The target was a bacterial 3-keto-disaccharide hydrolase domain-containing protein.

Target sequence: MEQKRVAVDGYTDTPLVPGSEWHVHDPYRPQPPVVTPGVAGGPPSDAVVLFDGADASAWMSAKTGDPIGWKVEAGHMEVVRGTGNIRTRAHFSDCQLHLEFATPAEVVGQGQGRGNSGVFLLGLYEVQLLDNYDNYTYADGTCGAVYGQFPPLANACRRPGEWQTYDIVFLAPRWDAEGKLVRPAQLTVFLNNVLVQHCQAAQGPTNHRVTSNYNTPHPPEGPLELQDHGDPIRFRNIWIRPLAA

Starting minibinder: YDPKYGPEQYAFSPEELARSLKRLAELLSKADPKLSPRAKMIKALRAVGREFNLAGRQYIILAKIANQ

A model of the two together, with the target as the first chain:
Amino acid sequence: MEQKRVAVDGYTDTPLVPGSEWHVHDPYRPQPPVVTPGVAGGPPSDAVVLFDGADASAWMSAKTGDPIGWKVEAGHMEVVRGTGNIRTRAHFSDCQLHLEFATPAEVVGQGQGRGNSGVFLLGLYEVQLLDNYDNYTYADGTCGAVYGQFPPLANACRRPGEWQTYDIVFLAPRWDAEGKLVRPAQLTVFLNNVLVQHCQAAQGPTNHRVTSNYNTPHPPEGPLELQDHGDPIRFRNIWIRPLAA
Amino acid sequence: YDPKYGPEQYAFSPEELARSLKRLAELLSKADPKLSPRAKMIKALRAVGREFNLAGRQYIILAKIANQ
């Protein structure tokens, strides 16, 4: 109903694009909707804003559903040790996620004990978050890893205390009506605008010290979840675009 | 990754687990018989999760127990 405009420079005498009802350069093919890009990493006009620096109401305690125990101040939310993970009240499936994080400027600990958190798609598929600036640990647990499965393609961490960016495209796994896995979860991850996971098929929900698999089915949607690993990681500017099926 | 701070911290209380398993069993027993066991499980888990506000790892725990 929205748009009846015709591309007058289009063609009706061309073959059909394979698998579609549209001619190549069809003057009647629907135009993509207009999206206004964000400014300086801010949300585009079609994003769901999950955290703008002040309003944490999209989030809840992952364990209890209560308001979050994390500290909201100064344009960020900061992990408070022992208060638990937080997750979104809304559930998502296929999505484009943007978030920004900063590990503690004062370095305490090493390896997995230094500036650790995690980004869980569906609450199940972890992109590792770690202060890996000059910090050695096992490769499949470094910043940008599909934790326990695939190291990031590069270590692109900034220094502790600096704001860092994740941009993540996530495709949820799908089972057919017969219960067969028809596609695994897939992650594409940019750390500070550096591609570190390239259309990477995950091997299943994240595990620790064991392998992952798809033997246990789960819903194709779930919350975005951020981990309390004990370090006061700060987060800001979180937005998500659900991707159309 | 430290198990103290990992997904295991979403473990059910005994009461939460019992009510969730009971509800899951009810939904599975009424499921469309044309669906495969896995398709029945996915549909039932979505419903239980909405009802009891469950998160991702809790689905895995319930499904593993129900498949025993």
């Amino acid at each position: 109903m929205e748009q009846k405009r015709v591309a007058v420079d289009g063609y009706t005498d061309t073959p059909l694009v394979p698998g579609s009802e549209w001619h190549v350069h069809d003057p009647y093919r629907p135009q993509p909707p207009v999206v206004t890009p964000g400014v300086a990493g801010g949300p585009p006009s079609d994003a769901v804003v999950l955290f703008d620096g002040a309003d944490a109401s999209a989030w809840m305690s992952a364990k209890t559903g209560d308001p979050i125990g994390w500290k909201v101040e100064a344009g960020h939310m900061e992990v408070v040790r022992g208060t638990g993970n937080i997750r979104t009240r809304a559930h998502f499936s296929d999505c484009q996620l943007h978030l920004e994080f900063a590990t503690p400027a004062e370095v305490v600990g090493q390896g997995q004990g230094r500036g650790n958190s995690g980004v869980f798609l569906l609450g199940l598929y972890e992109v590792q978050l770690l202060d890996n600036y000059d910090n050695y640990t096992y490769a499949d647990g470094t910043c940008g890893a599909v934790y326990g499965q695939f190291p990031p393609l590069a270590n692109a961490c900034r220094r502790p205390g600096e704001w860092q960016t994740y941009d993540i495209v996530f495709l949820a796994p799908r089972w057919d009506a017969e219960g067969k896995l028809v596609r695994p979860a897939q992650l594409t991850v940019f750390l500070n605008n550096v591609l570190v996971q390239h259309c990477q098929a995950a091997q299943g929900p994240t595990n620790h010290r064991v392998t992952s698999n798809y033997n246990t089915p789960h819903p194709p949607e779930g919350p975005l979840e951020l981990q309390d690993h004990g370090d006061p990681i700060r987060f800001r500017n979180i937005w998500i675009r659900p991707l159309a099926a | 990754y430290d198990p103290k701070y990992g997904p295991e911290q979403y473990a059910f209380s005994p009461e939460e687990l019992a009510r969730s398993l009971k509800r899951l069993a009810e939904l599975l027993s009424k499921a469309d018989p044309k669906l495969s066991p896995r398709a029945k499980m996915i549909k039932a888990l979505r419903a239980v999760g909405r009802e009891f506000n469950l998160a991702g790892r809790q689905y895995i725990i319930l499904a593993k127990i129900a498949n025993q």

All the structures and binding effects that follow were predicted by computation, and none was measured at the bench.

## Mutant 1: L54Q

We began with L54Q, which was predicted to diminish binding. The binder's loop residue Leu54 had only grazed the target's Arg87 and His91, and the glutamine mutant could not be placed reliably, so contacts offered no explanation. The starting design remained the incumbent.

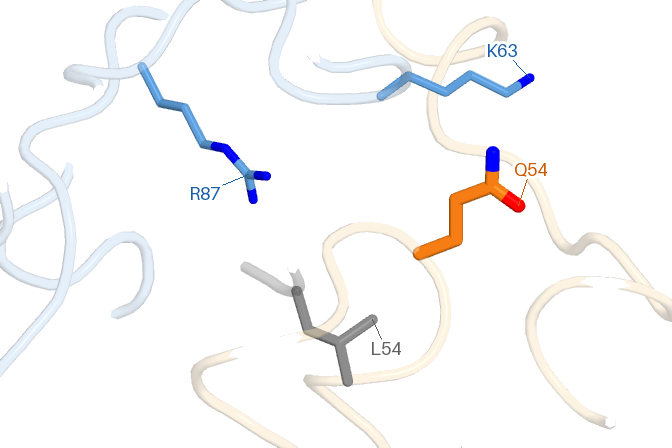
L54Q laid onto the earlier pose near target Lys63 and Arg87, with the old side chain gray, the new one orange and target residues blue. In every panel, a dashed line is a polar contact in that particular model; only those that persist from model to model count as bonds in the text.

## Mutant 2: Y5N

Y5N scored about level with the incumbent and was not kept. In the binder's opening loop, Tyr5 had rested against target His229 and hydrogen-bonded through its backbone to target Gln227. Asparagine bonded to the backbone of target Asp228 instead, perhaps an even trade.

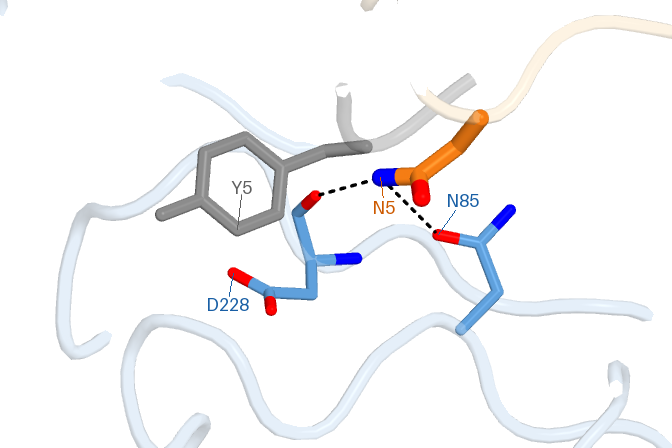
Y5N near target Asn85 and Asp228, with the old binder laid onto the new pose.

## Mutant 3: L54A

The replacement L54A was expected to hurt, and the incumbent stayed. Like glutamine, alanine left the binder's placement uncertain. Since leucine made so little contact with the target, its nonpolar bulk may have supported the binder's own shape.

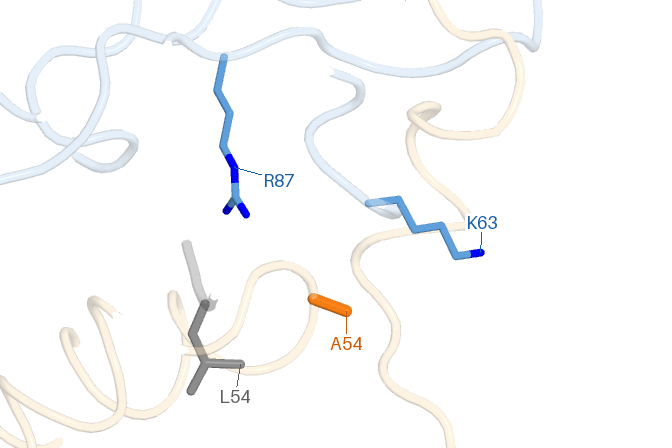
L54A laid onto the earlier pose, beside target Lys63 and Arg87.

## Mutant 4: A55L

Next door, A55L was predicted to stabilize the complex greatly, and it became the incumbent. Alanine had sat against target Arg87, whereas leucine only brushed the target's Arg87, His91 and Pro223. The binder shifted: its Pro7 met target Glu225, and its Arg38 and Arg46 gained hydrogen bonds to the target backbone while its Ser36 lost them. The benefit may have come from this repositioning more than from leucine's own contacts.

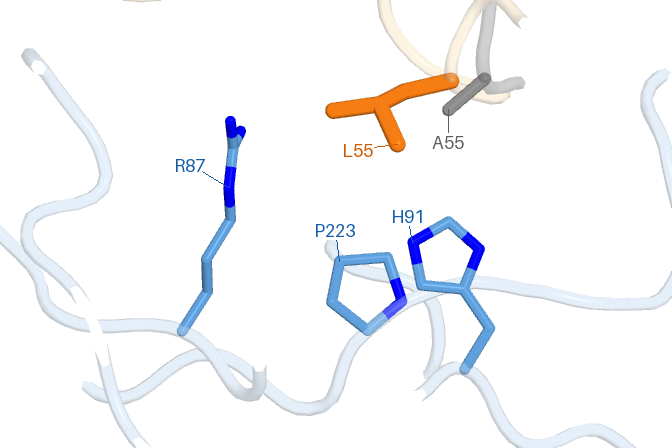
A55L among target Arg87, His91 and Pro223, with the old binder laid onto the new pose.

## Mutant 5: R46Y

R46Y, in the binder's second helix, was predicted to boost binding and was carried forward. Arginine had hydrogen-bonded to the backbone of target Asp176 and Ala177. Tyrosine lay along the target's Pro217, His218 and Pro219, bonding to the histidine's backbone. Aromatic rings pair well with proline, which plausibly explained the gain, although binder Arg50 also acquired a salt bridge to target Glu221.

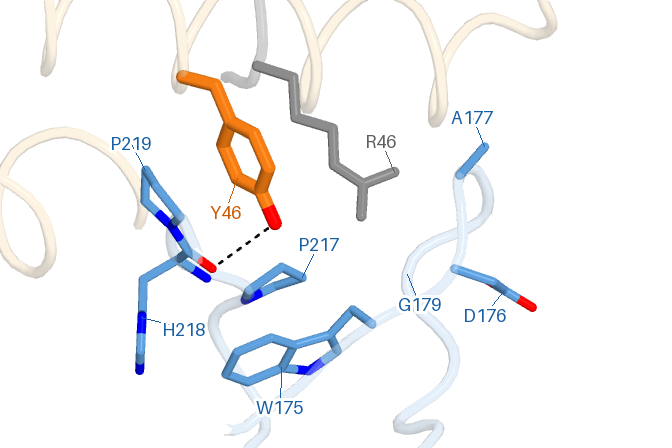
R46Y with target Asp176, Ala177, Pro217, His218 and Pro219.

## Mutant 6: Y1V+Y10L+I60A

The combination Y1V+Y10L+I60A scored far below the incumbent. Binder Tyr1 had nestled among the target's Phe120, Glu126, Tyr147 and Thr206 through His208; valine scarcely reached His208, and the binder moved. Its Leu10 lost the light contacts tyrosine had made, while its Ala60 still met target Thr216. The loss at position 1 was the most visible, but no single replacement could be blamed.

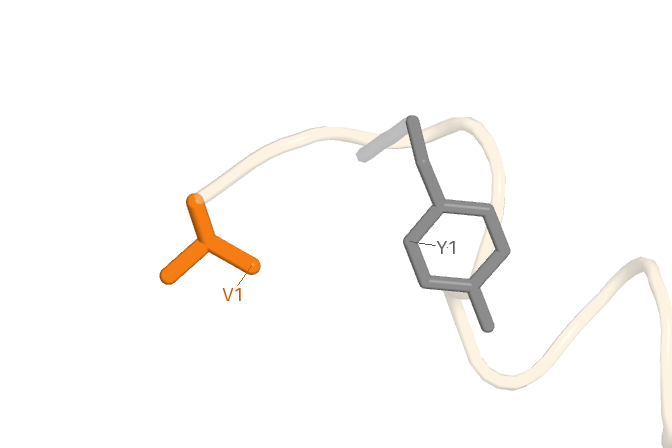
Y1V, with the old binder laid onto the new pose and no target residue near enough to draw.

## Mutant 7: Y1H

On its own, Y1H was predicted to destabilize the complex severely. Histidine retained packing with the target's Phe120, Glu126 and Tyr147 but lost it along Thr206 through His208, despite a backbone hydrogen bond to the latter. Binder Asp2 also came away from target His229. The smaller, more polar ring apparently fitted this site less well, and tyrosine stayed.

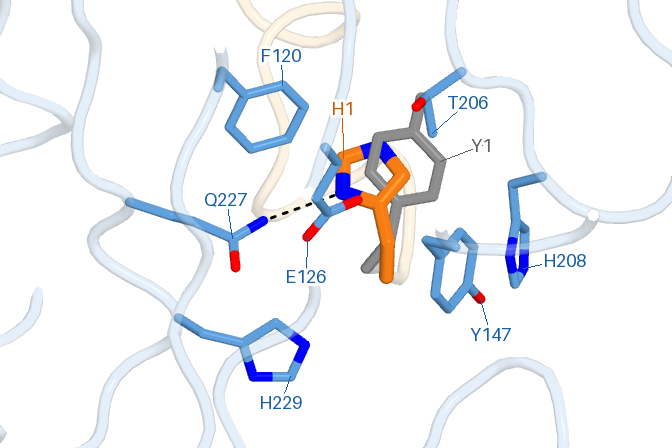
Y1H amid target Phe120, Glu126, Tyr147, Thr206 and His208.

## Mutant 8: K34S+N53D+L55P

K34S+N53D+L55P scored above the incumbent and took its place. Binder Asn53 had hydrogen-bonded to the target's Arg87 and His91; aspartate held both partners and, being negative, formed a salt bridge with the arginine. Binder Pro55 touched target Ala62 and Arg87 more lightly than leucine had in the incumbent, and position 34 made no lasting contact either way. The charge pair looked useful, though this mutant alone could not apportion credit.

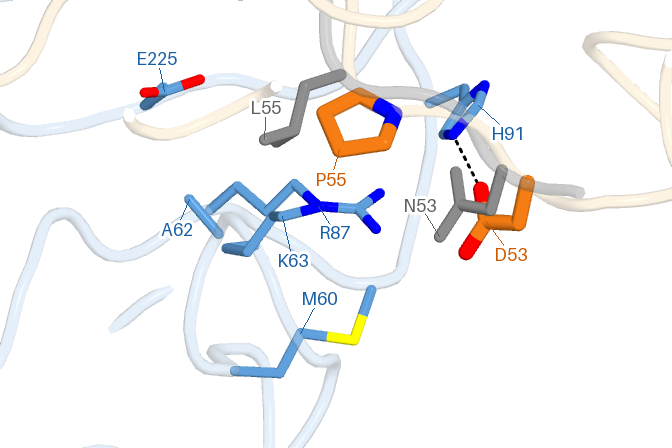
N53D and L55P near target Ala62, Lys63, Arg87 and His91.

## Mutant 9: E16F+A39I+D53S

E16F+A39I+D53S was expected to hurt badly and was dropped. The binder lost the salt bridges from its Glu16 to target Lys63 and from its Asp53 to target Arg87, along with the hydrogen bond to target His91. Its Ile39 did settle against target Glu178. The lost charge pairs probably outweighed that packing, but their separate costs were unresolved.

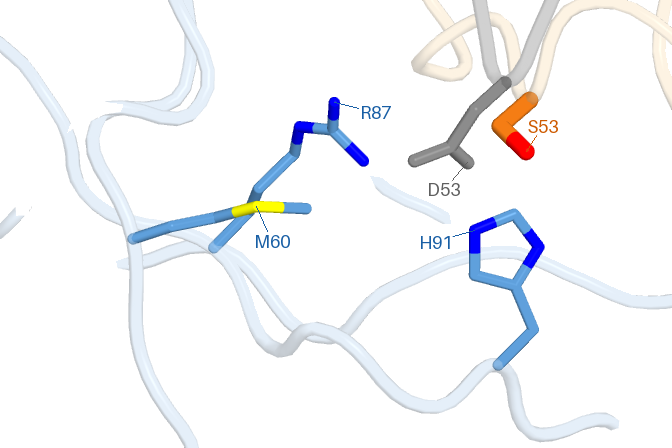
D53S beside target Met60, Arg87 and His91.

## Mutant 10: D53N

The reversal D53N was predicted to diminish binding sharply. Asparagine preserved the hydrogen bond from the binder backbone to target Arg87 but gave up the salt bridge and the bond to target His91. Because these side chains are nearly the same size, the comparison pointed to negative charge as the valuable feature in this background. Aspartate was retained.

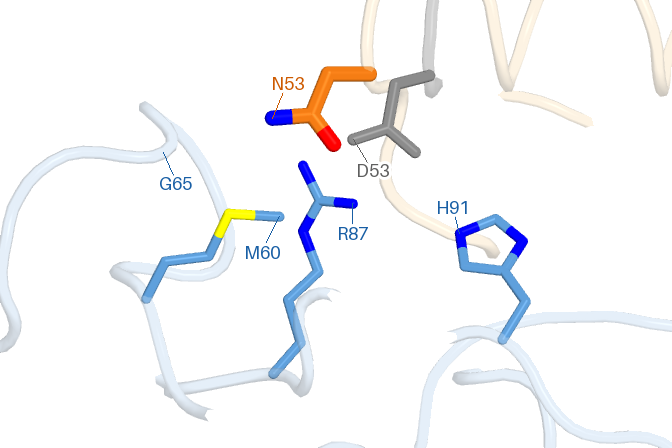
D53N with target Met60, Gly65, Arg87 and His91.

## Mutant 11: Y10E

With Y10E, the design scored below the incumbent. Binder Tyr10 had leaned on the target's Ala62 and Lys63 and hydrogen-bonded to its Glu225. Glutamate surrendered those contacts and brought a negative charge close to Glu225, so lost packing and repulsion probably both contributed.

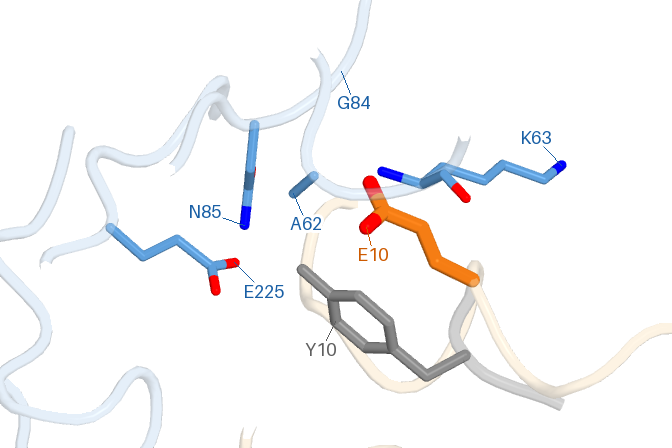
Y10E near target Ala62, Lys63 and Glu225.

## Mutant 12: Y59K

In the binder's third helix, Y59K was predicted to destabilize the complex substantially and was set aside. Tyrosine had covered target His218 and Pro219. The lysine mutant had no dependable placement, so we could only infer that a flexible, charged chain was a poor substitute for the ring.

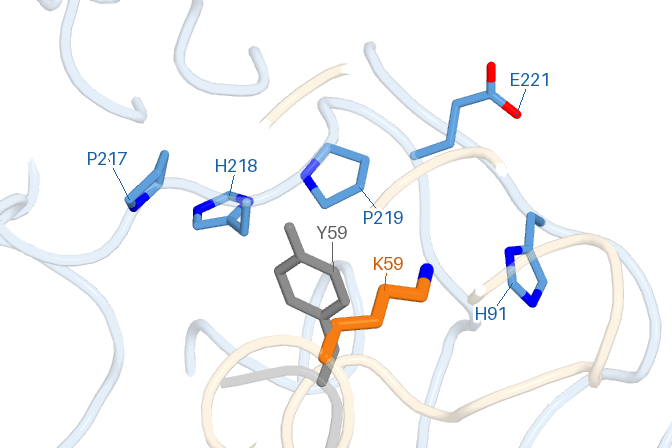
Y59K by target Pro217, His218, Pro219 and Glu221.

## Mutant 13: Y1M+P3D+Y46R

Together, Y1M+P3D+Y46R were expected to hurt, leaving the incumbent in place. Binder Met1 traded tyrosine's broad packing for target His229, and binder Asp3 only skimmed target His208, where proline had rested. Binder Arg46 kept the bond to the backbone of target His218, but its packing shrank to target Pro219. Any of the lost rings could have mattered.

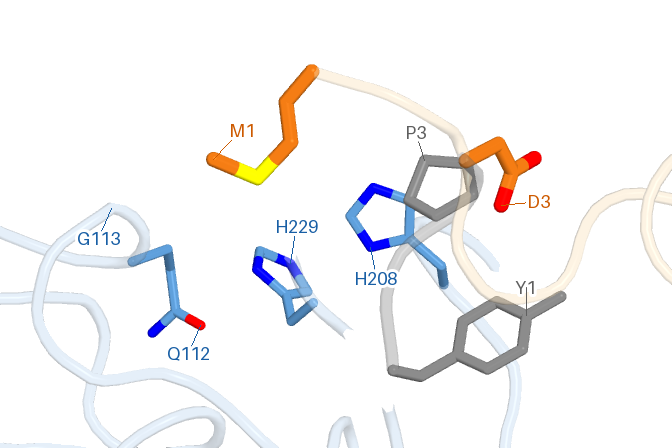
Y1M and P3D near target His208 and His229, with the old binder laid onto the new pose.

## Mutant 14: P55Q

P55Q scored far below the incumbent. Glutamine actually made closer contact with target Arg87 than proline had, yet binder Asp53 lost its backbone hydrogen bond to that arginine, and binder Ile60 moved off target His218 and met target Pro205. Taken with the leucine result, this suggested that position 55 influenced how the binder sat, with leucine or proline suiting that role.

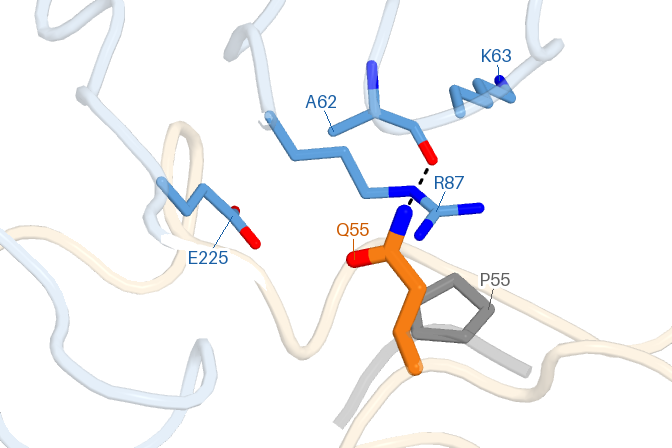
P55Q with target Ala62, Lys63, Arg87 and Glu225.

## Mutant 15: Y1S+Y5N+A11Q

Y1S+Y5N+A11Q was predicted to leave binding essentially unchanged and was not adopted. Binder Ser1 made only glancing contacts, and binder Gln11 lost alanine's backbone bond to target Lys63. Meanwhile, binder Asn5 stayed against target His229, added packing with target Gln227 and bonded to the backbone of target Asp228. That may have compensated, although Y5N alone had been neutral earlier. The contacts did not fully explain the tie, but binder Tyr1 was evidently dispensable in this combination.

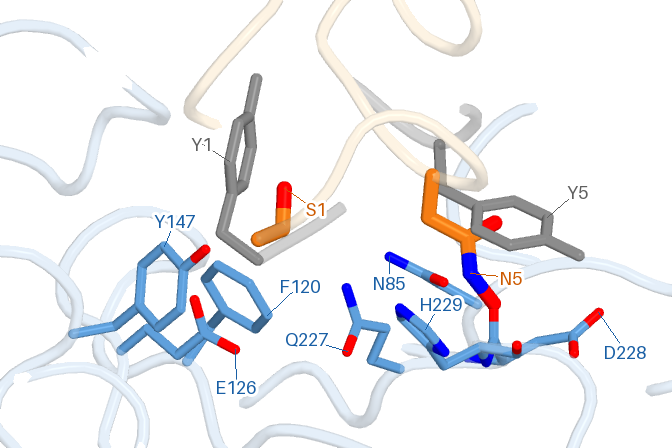
Y1S and Y5N among target Glu126, Tyr147, Gln227, Asp228 and His229.

## Mutant 16: Y5K+Y10F+I60R

The mutant Y5K+Y10F+I60R was predicted to diminish binding greatly. Binder Lys5 hardly reached target His229, and binder Phe10, lacking a hydroxyl, lost the bond to target Glu225; its packing with target Ala62 and Lys63 went too. Binder Arg60 met the target's Leu124 and Pro205 instead of Thr216 and His218. These effects could not be separated.

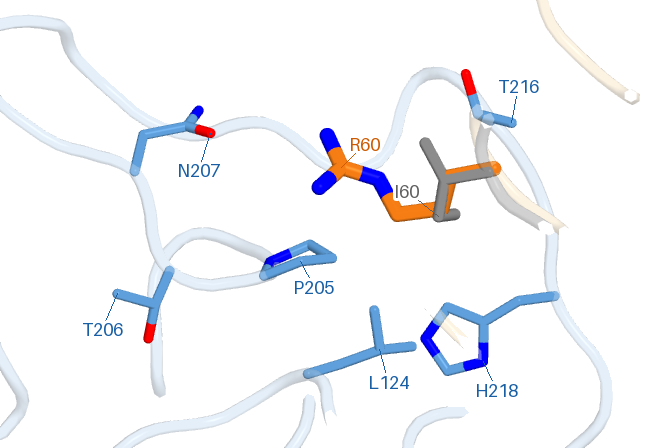
I60R with target Leu124, Pro205, Thr216 and His218.

## What the predictions favored

The best design was mutant 8, carrying K34S+R46Y+N53D+A55P relative to the start. It scored far above the starting design, with a confidently predicted interface.

Final minibinder: YDPKYGPEQYAFSPEELARSLKRLAELLSKADPSLSPRAKMIKALYAVGREFDLPGRQYIILAKIANQ

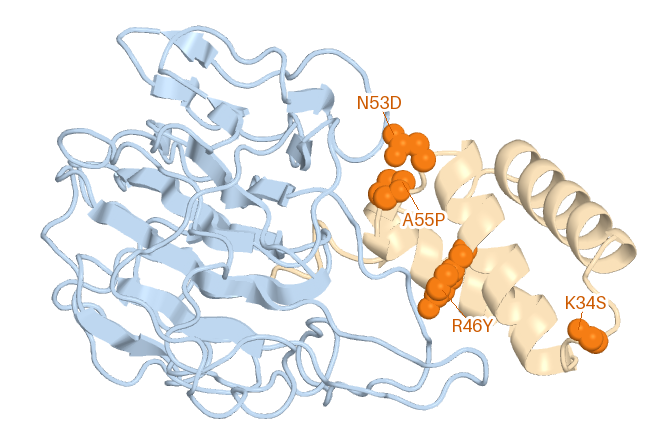
The final complex, with the target pale blue, the binder pale orange and side chains that differ from the start as orange spheres.

So what did this target want? The predictions favored aspartate at binder position 53, facing the target's Arg87 and His91, and tyrosines at binder positions 46 and 59, lying over the target's stretch from Pro217 to Pro219. They also favored binder Tyr10, whose ring and hydroxyl suited target Ala62, Lys63 and Glu225. Tyrosine was the safest choice at binder position 1, although serine was tolerated in one combination. Support for keeping binder Glu16 and Ile60 came only from combined replacements.

Lightly contacting positions mattered too: the predictions preferred leucine at binder position 54 and leucine or proline at 55. In the binder, they argued against neutralizing position 53, placing an acid at 10, or using histidine at 1, glutamine or alanine at 54, glutamine at 55 or lysine at 59.